Scientist: How does a binder cover a site where exposed hydrophobic side chains lie among acidic and basic ones? That is the problem posed by a DUF3870 domain-containing protein from Bacillota.

The target is: MSKYHKKTLYVVGDSKTATNNPITAQFNAYFIALIIDMESEMILDMGVSTILEETRNFVKSIFIGYSMKRGEEPLIEEIEQRYYGSSKKALIVAWKDAYKKYVQIRRNK

The starting minibinder, of 82 residues, is: SREEELDSIISKLFREIHKLFDKKYKGEATEEDAKKAKKLMEELEKYIKEFKKVVGGGDLDYGLYDLKYKVFKQKYEELFLN

Modelled complex:
């Protein structure tokens, strides 16, 4: 698979501790996986821990093609403006976690 | 080899187009930059098609270039056509 090429990075962002659902434990874990091109730093593909295919496709449309060089905030703003699901906060936290990990990875290279 | 030449050309095109994306995000892109971005996207598509002919559709490097092209094309349309 081309997206798993040796010149791509796989980064997982989690929302376990920042997004507690007081109703059930089954909503305690939320995560995204980003496949990032090392040269351009663009997100080539992503996964999100959601059951609905339509939700997954919509979230992918926000993330795919985003340049990590733009920083954390522009993607947060788009999520806030366009994604009105119960997992909005969890998605933002997971994104922030993935971004932080990515920055650490790039500093070590 | 022709493969190595195409790899260099394609990589350079991706870098140049990315610079134009950066200019657009900063609000610094001109009409001249938009015309250049269009030309570079067309050249990128052409050279990736030639690369496919040289290395075959199952080649891993071609697969990455094809995926990157699709992502870049969508971003180009968002930034310069809309």
């Amino acid at each position: 698979m081309s997206k798993y090429h040796k010149k791509t990075l796989y980064v997982v962002g989690d929302s376990k501790t920042a997004t507690n659902n007081p109703i059930t434990a089954q909503f305690n874990a939320y995560f995204i996986a980003l496949i990032i091109d090392m040269e351009s730093e663009m997100i080539l593909d992503m996964g999100v821990s959601t059951i609905l295919e339509e939700t997954r496709n919509f979230v992918k449309s926000i993330f795919i093609g985003y340049s990590m060089k733009r920083g954390e905030e522009p993607l947060i703003e788009e999520i806030e403006q366009r994604y009105y699901g119960s997992s909005k906060k969890a998605l933002i936290v997971a994104w922030k976690d993935a971004y932080k990990k990515y920055v650490q990875i790039r500093r070590n290279k | 080899s022709r493969e190595e030449e195409l790899d260099s050309i394609i990589s350079k095109l991706f870098r140049e187009i990315h610079k134009l994306f950066d200019k657009k995000y900063k609000g610094e892109a001109t009409e001249e930059d938009a015309k250049k971005a269009k030309k570079l996207m067309e050249e990128l598509e052409k050279y990736i098609k030639e690369f496919k002919k040289v290395v075959g559709g199952g080649d891993l490097d071609y697969g990455l270039y094809d995926l990157k092209y699709k992502v870049f094309k969508q971003k180009y349309e968002e930034l310069f056509l809309n």

Colleague: The target's strands present Met42, Leu44 and Asp37, with His5, Glu39 and Ser40 in loops and Lys69 and Arg70 on a helix. The binder faces them with helices 1 and 3. All structures and binding outcomes here are computed predictions, not experimental measurements.

Scientist: What about p.His18Tyr with p.Lys19Gln, in helix 1?

Colleague: His18 hydrogen-bonds to the target's Ser40 backbone and rests against its Met42 and Lys69; Lys19 has no lasting contact. The modelled interaction gets weaker. Tyr18 touches only target Ser40, and binder Gly63 loses its backbone hydrogen bond to target Ser2. Tyrosine may fit poorly, but this pair doesn't isolate it.

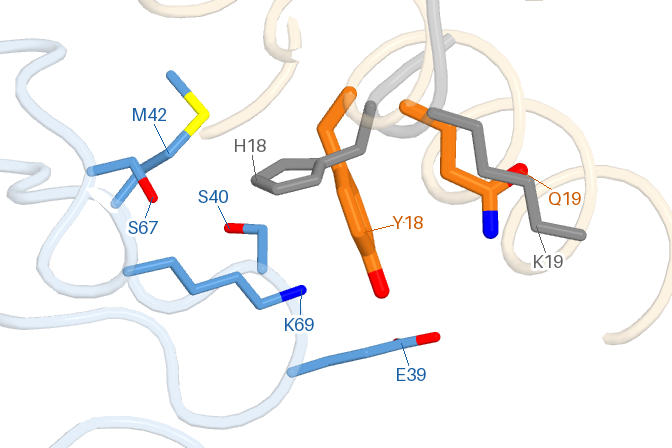
The p.His18Tyr and p.Lys19Gln edits, with old side chains gray, new ones orange, and target residues including Ser40 and Met42 blue. Throughout, dashed lines are the polar contacts of just the one model drawn; only those that persist from model to model count as bonds in the text.

Scientist: And p.Arg15Asn with p.Phe72Tyr?

Colleague: Arg15 forms a salt bridge with target Glu39, while Phe72, in helix 3, covers target Ser40 and Met42. The pair is expected to reduce affinity. Asn15 makes no steady contact and Tyr72 keeps only Met42, so either loss could be responsible.

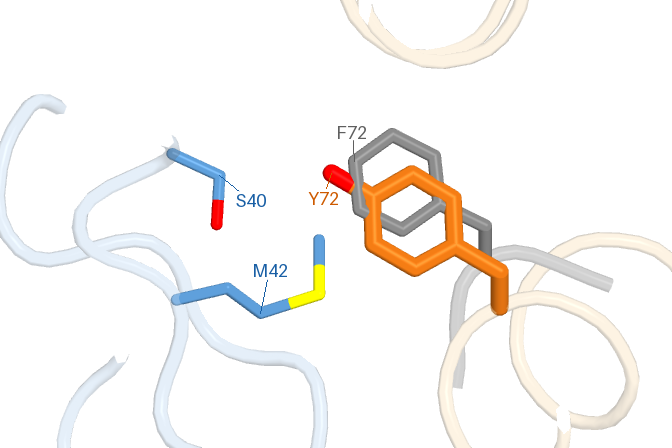
The p.Phe72Tyr edit beside target Ser40 and Met42.

Scientist: What does p.Leu67Asp do?

Colleague: Leu67, in helix 3, lies against target Lys3 and Leu44. The edit is predicted to destabilize the complex greatly. No reliable binding arrangement emerges, probably because burying a carboxylate against leucine is costly.

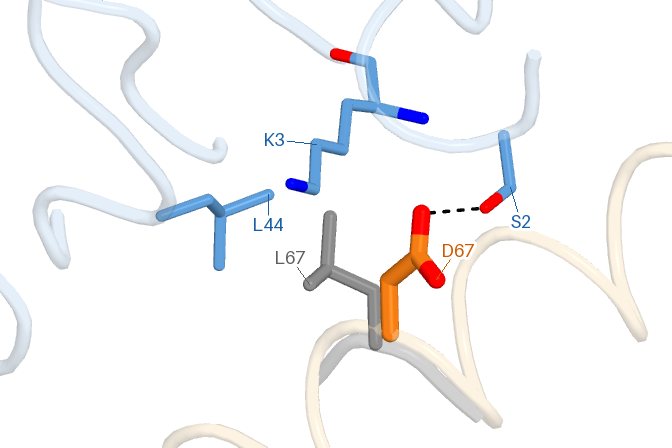
The p.Leu67Asp edit near target Lys3 and Leu44.

Scientist: And p.His18Tyr alone, replacing the histidine that meets target Ser40, Met42 and Lys69?

Colleague: That is computed to be highly unfavorable. The binder shifts, Tyr18 touches only Ser40, and binder Phe72 loses that serine. Tyrosine seems hard to accommodate, though the contacts don't explain why it costs less alongside p.Lys19Gln.

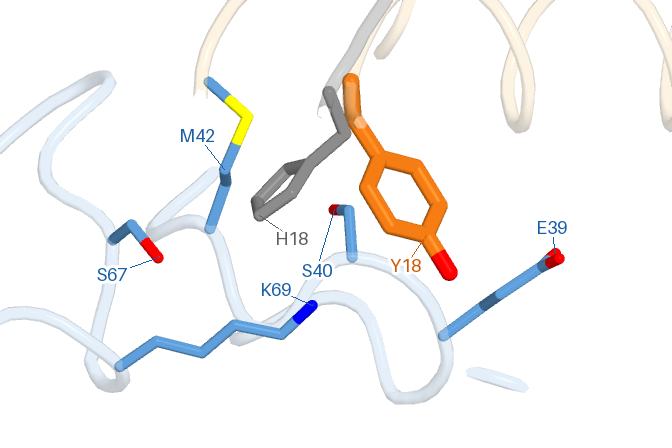
The p.His18Tyr edit with target Ser40, Met42 and Lys69.

Scientist: How about p.Phe21Tyr with p.Tyr25Phe?

Colleague: In helix 1, Phe21 grazes target Met42 and Tyr25 leans on target Arg70. Moving the hydroxyl between them is expected to hurt. Phe25 keeps Arg70, while Tyr21 has no steady partner. A more polar ring may suit methionine less, but the edits aren't separated.

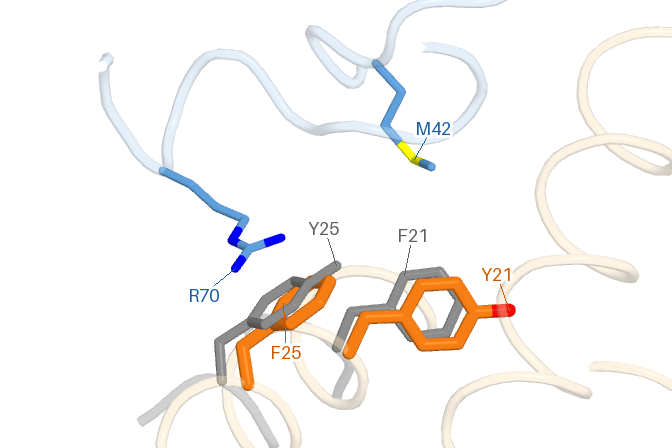
The p.Phe21Tyr and p.Tyr25Phe edits near target Met42 and Arg70.

Scientist: What happens with p.Leu64Val, where helix 3 touches target His5?

Colleague: The modelled interaction weakens. Val64 still reaches His5, but hydrogen bonds from binder Asp61 and Gly63 to target His5 and Ser2 disappear. The shorter, beta-branched side chain may seat this region less well.

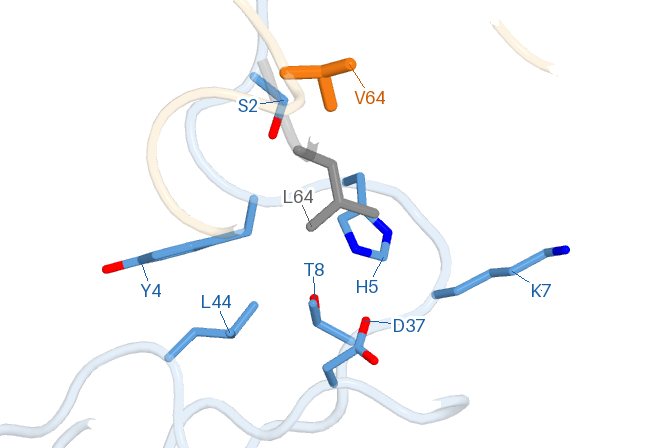
The p.Leu64Val edit among target His5, Lys7 and Asp37.

Scientist: And p.Lys68Arg?

Colleague: Lys68, in helix 3, bridges to target Asp37 and Glu39 and packs against Asp37 and target Leu44. The swap is computed to be unfavorable. Arginine retains both salt bridges but loses the packing, suggesting that shape matters as well as charge.

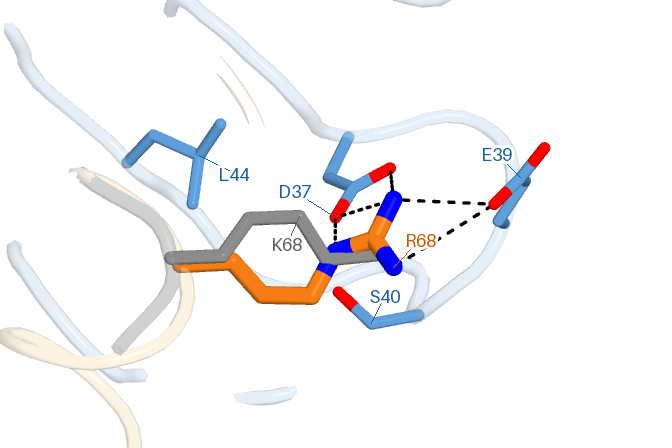
The p.Lys68Arg edit with target Asp37, Glu39 and Leu44.

Scientist: What about p.Lys68Glu with p.Gln74Glu?

Colleague: Lys68 pairs with those two target acids, whereas Gln74, farther along the helix, has no regular partner. This variant is expected to reduce affinity sharply. The binder cannot be placed with confidence, plausibly because Glu68 repels the acids.

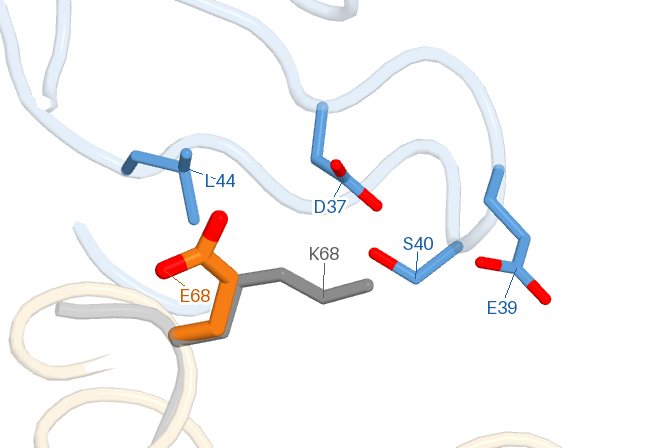
The p.Lys68Glu edit, overlaid on the earlier design's pose, near target Asp37 and Glu39.

Scientist: And p.Leu64Tyr, again replacing the starting design's leucine against target His5?

Colleague: The modelled interaction gets stronger, making this the best design so far. Tyr64 contacts target His5, Lys7, Thr8 and Asp37, and hydrogen-bonds to Asp37. Its broad ring and hydroxyl apparently outweigh contacts lost elsewhere with target Ser2 and Lys3.

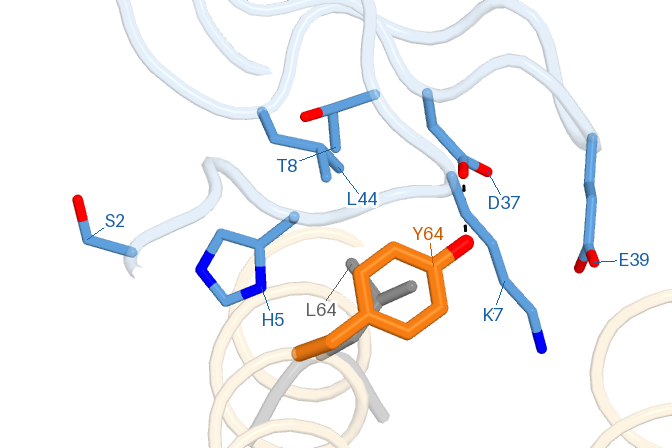
The p.Leu64Tyr edit among target His5, Lys7, Thr8 and Asp37.

Scientist: With Tyr64 kept, what do p.Val71Ser and p.Phe72His do?

Colleague: Val71 sits against target Leu44 and Ile64, and Phe72 against target Ser40 and Met42. Together the edits are expected to hurt badly. Ser71 retains only Leu44 and His72 only Met42. Although binder Gln74 gains contacts, these more polar replacements probably cover the hydrophobic patch poorly.

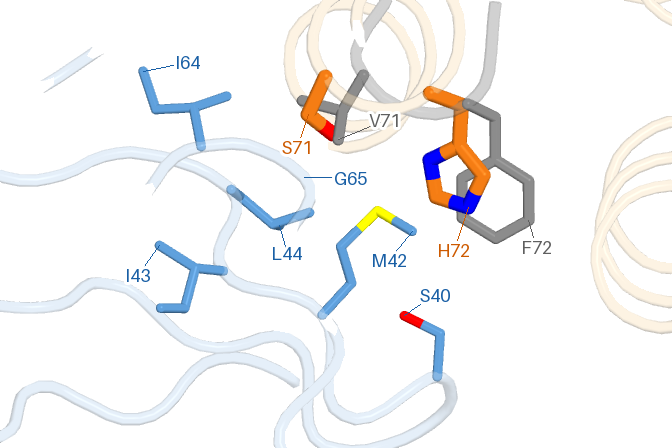
The p.Val71Ser and p.Phe72His edits facing target Met42, Leu44 and Ile64.

Scientist: And p.Lys68Glu by itself, at the lysine bridging target Asp37 and Glu39?

Colleague: It is predicted to destabilize the complex severely. Again there is no dependable pose. Reversing this charge is enough on its own, consistent with repulsion.

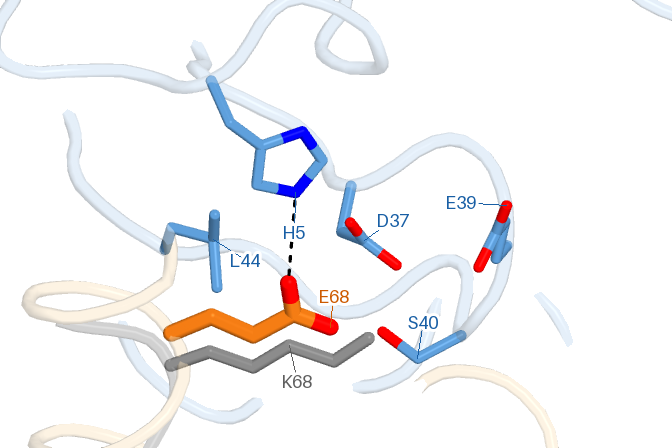
The p.Lys68Glu edit beside target Asp37 and Glu39.

Scientist: What about p.Leu60Glu?

Colleague: Leu60, in helix 3, only brushes target His5. The edit is expected to enhance affinity and is carried forward. Glu60 settles against His5, and binder Leu67 regains target Lys3. An acid may suit this lysine-rich stretch of the target.

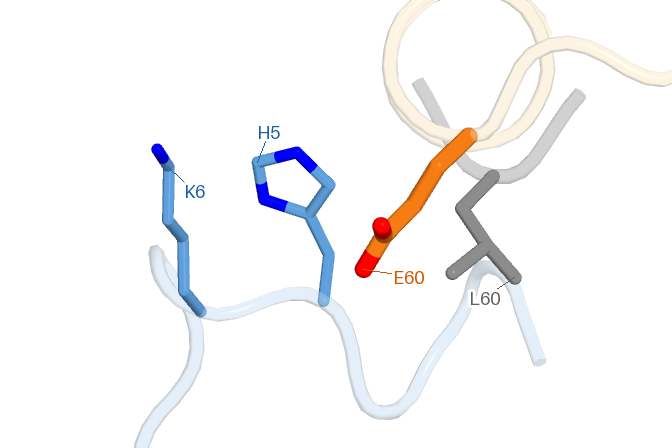
The p.Leu60Glu edit near target His5 and Lys6.

Scientist: And p.Ser11Thr, where helix 1 skims target Glu39?

Colleague: The modelled interaction is essentially unchanged, so serine stays. Threonine makes the same marginal contact, and its extra methyl seems to add little.

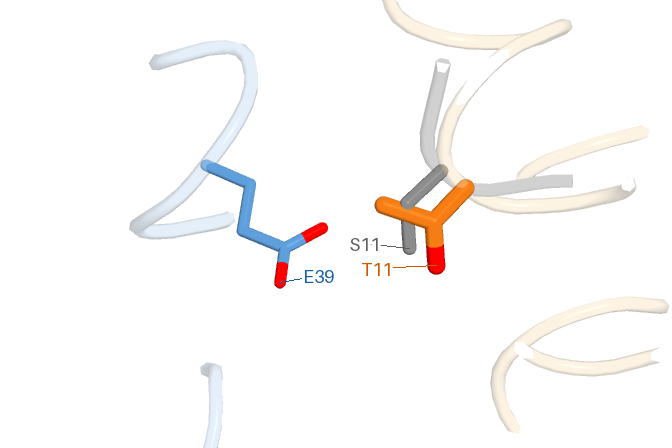
The p.Ser11Thr edit beside target Glu39.

Scientist: How do p.His18Phe, p.Lys26Asp and p.Leu40Asn fare together?

Colleague: His18 now touches target Ser40, Met42 and Lys69, hydrogen-bonding to the target's Ser40 backbone and Ser67. Binder Lys26, in helix 1, and Leu40, in helix 2, lack steady target contacts. The trio is predicted to stabilize the complex, and all three are kept. Phe18 lies against target Glu39 and Ser40, while binder Asp22 gains a salt bridge to Lys69. A ring without tyrosine's hydroxyl may fit more easily, but no single edit can take the credit.

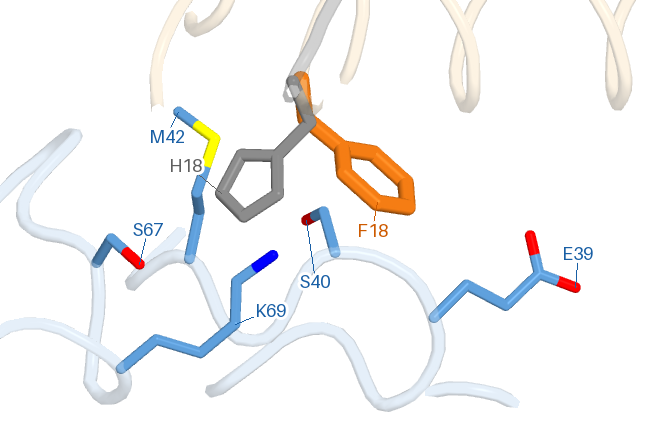
The p.His18Phe edit with target Glu39, Ser40 and Lys69.

Scientist: What of p.Asp61Gln, at the helix 3 aspartate that hydrogen-bonds to target His5?

Colleague: It is computed to be about neutral and isn't adopted. Glutamine preserves that bond, so the charge seems dispensable. Binder Glu60 and Gly63 regain contacts with target His5 and Ser2, without evident benefit.

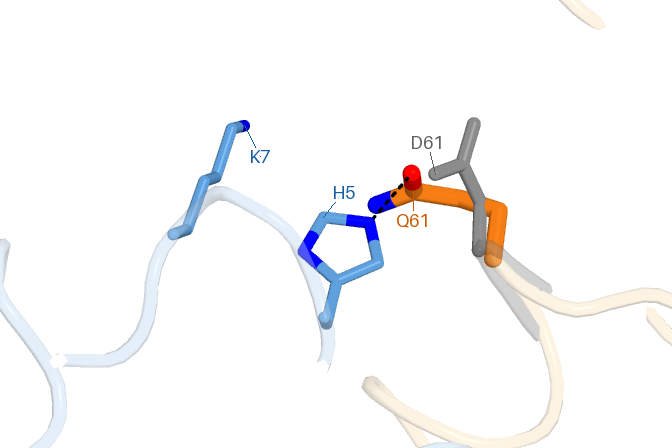
The p.Asp61Gln edit near target His5 and Lys7.

Scientist: And p.Phe21Tyr, p.Gly63Asn and p.Tyr64Thr?

Colleague: Phe21 now rests on target Met42, Gly63 grazes target Ser2, and Tyr64 spans target His5, Lys7, Thr8 and Asp37. The modelled interaction gets much weaker. The binder shifts; Tyr21 keeps Met42, Asn63 has no stable partner, and Thr64 scarcely reaches target Tyr4. Losing the ring at 64 is a likely cause, though it isn't isolated.

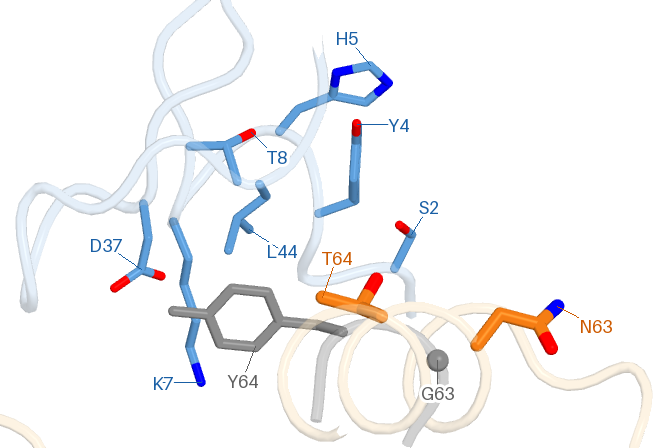
The p.Tyr64Thr and p.Gly63Asn edits among target Ser2, Tyr4, His5 and Asp37.

Scientist: What about p.Ser11Thr with p.Tyr76Val?

Colleague: In the best design so far, neither Ser11 nor Tyr76, in helix 3, consistently touches the target. The pair is computed to be favorable and is retained. Thr11 brushes target Glu39, Val76 has no steady contact, and binder Lys68 regains target Leu44. The edited residues' own contacts don't explain the gain.

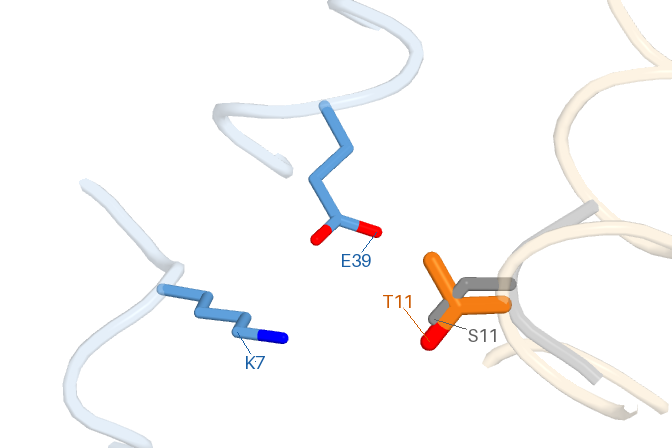
The p.Ser11Thr edit near target Lys7 and Glu39.

Scientist: And p.Thr11Ser with p.Phe18Val?

Colleague: Thr11 skims target Glu39, and Phe18 covers target Glu39 and Ser40. Predicted affinity stays about level, so neither edit is kept. Ser11 loses its faint contact and Val18 touches only Ser40, suggesting that position 18 doesn't require a ring.

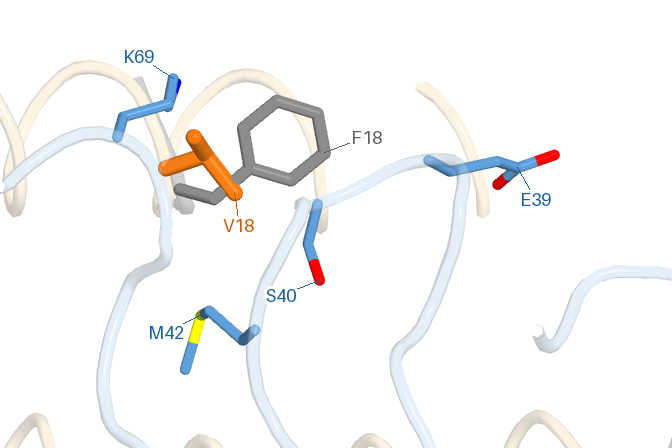
The p.Phe18Val edit beside target Glu39 and Ser40.

Scientist: Which design is best overall?

Colleague: The one carrying p.Ser11Thr, p.His18Phe, p.Lys26Asp, p.Leu40Asn, p.Leu60Glu, p.Leu64Tyr and p.Tyr76Val. Its modelled interaction is far stronger than the starting design's, and its interface is confidently predicted.

Its sequence is: SREEELDSIITKLFREIFKLFDKKYDGEATEEDAKKAKKNMEELEKYIKEFKKVVGGGDEDYGYYDLKYKVFKQKVEELFLN

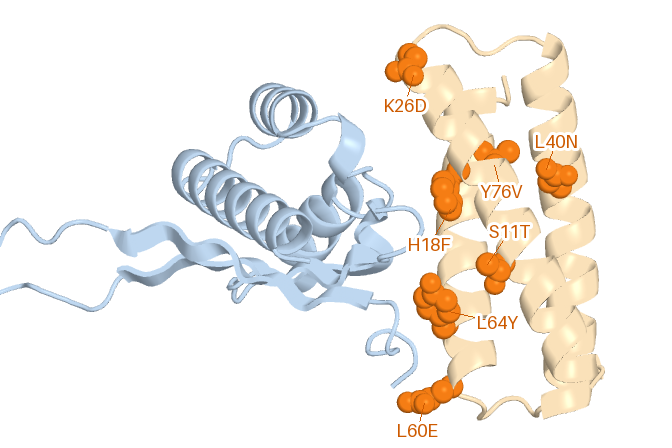
The whole final complex, with the target pale blue, the binder pale orange, and side chains that differ from the start as orange spheres.

Scientist: So what does this target want from a binder?

Colleague: Along helix 3, the predictions favor tyrosine at 64, reaching from target His5 to Asp37, and lysine at 68, pairing with target Asp37 and Glu39. They favor hydrophobic Leu67, Val71 and Phe72 over the target's Leu44, Ile64 and Met42, although the evidence for 71 and 72 comes from combined edits. Near target His5, glutamate beats leucine at 60, and either aspartate or glutamine supplies the hydrogen bond at 61.

On helix 1, the favored design sets Phe21, Asp22 and Tyr25 against target Met42, Lys69 and Arg70, respectively, and nonpolar phenylalanine or valine appears acceptable at 18. The predictions argue against tyrosine at 18, short branched residues at 64, arginine at 68, a polar pair at 71 and 72, and especially an acid at 67 or 68.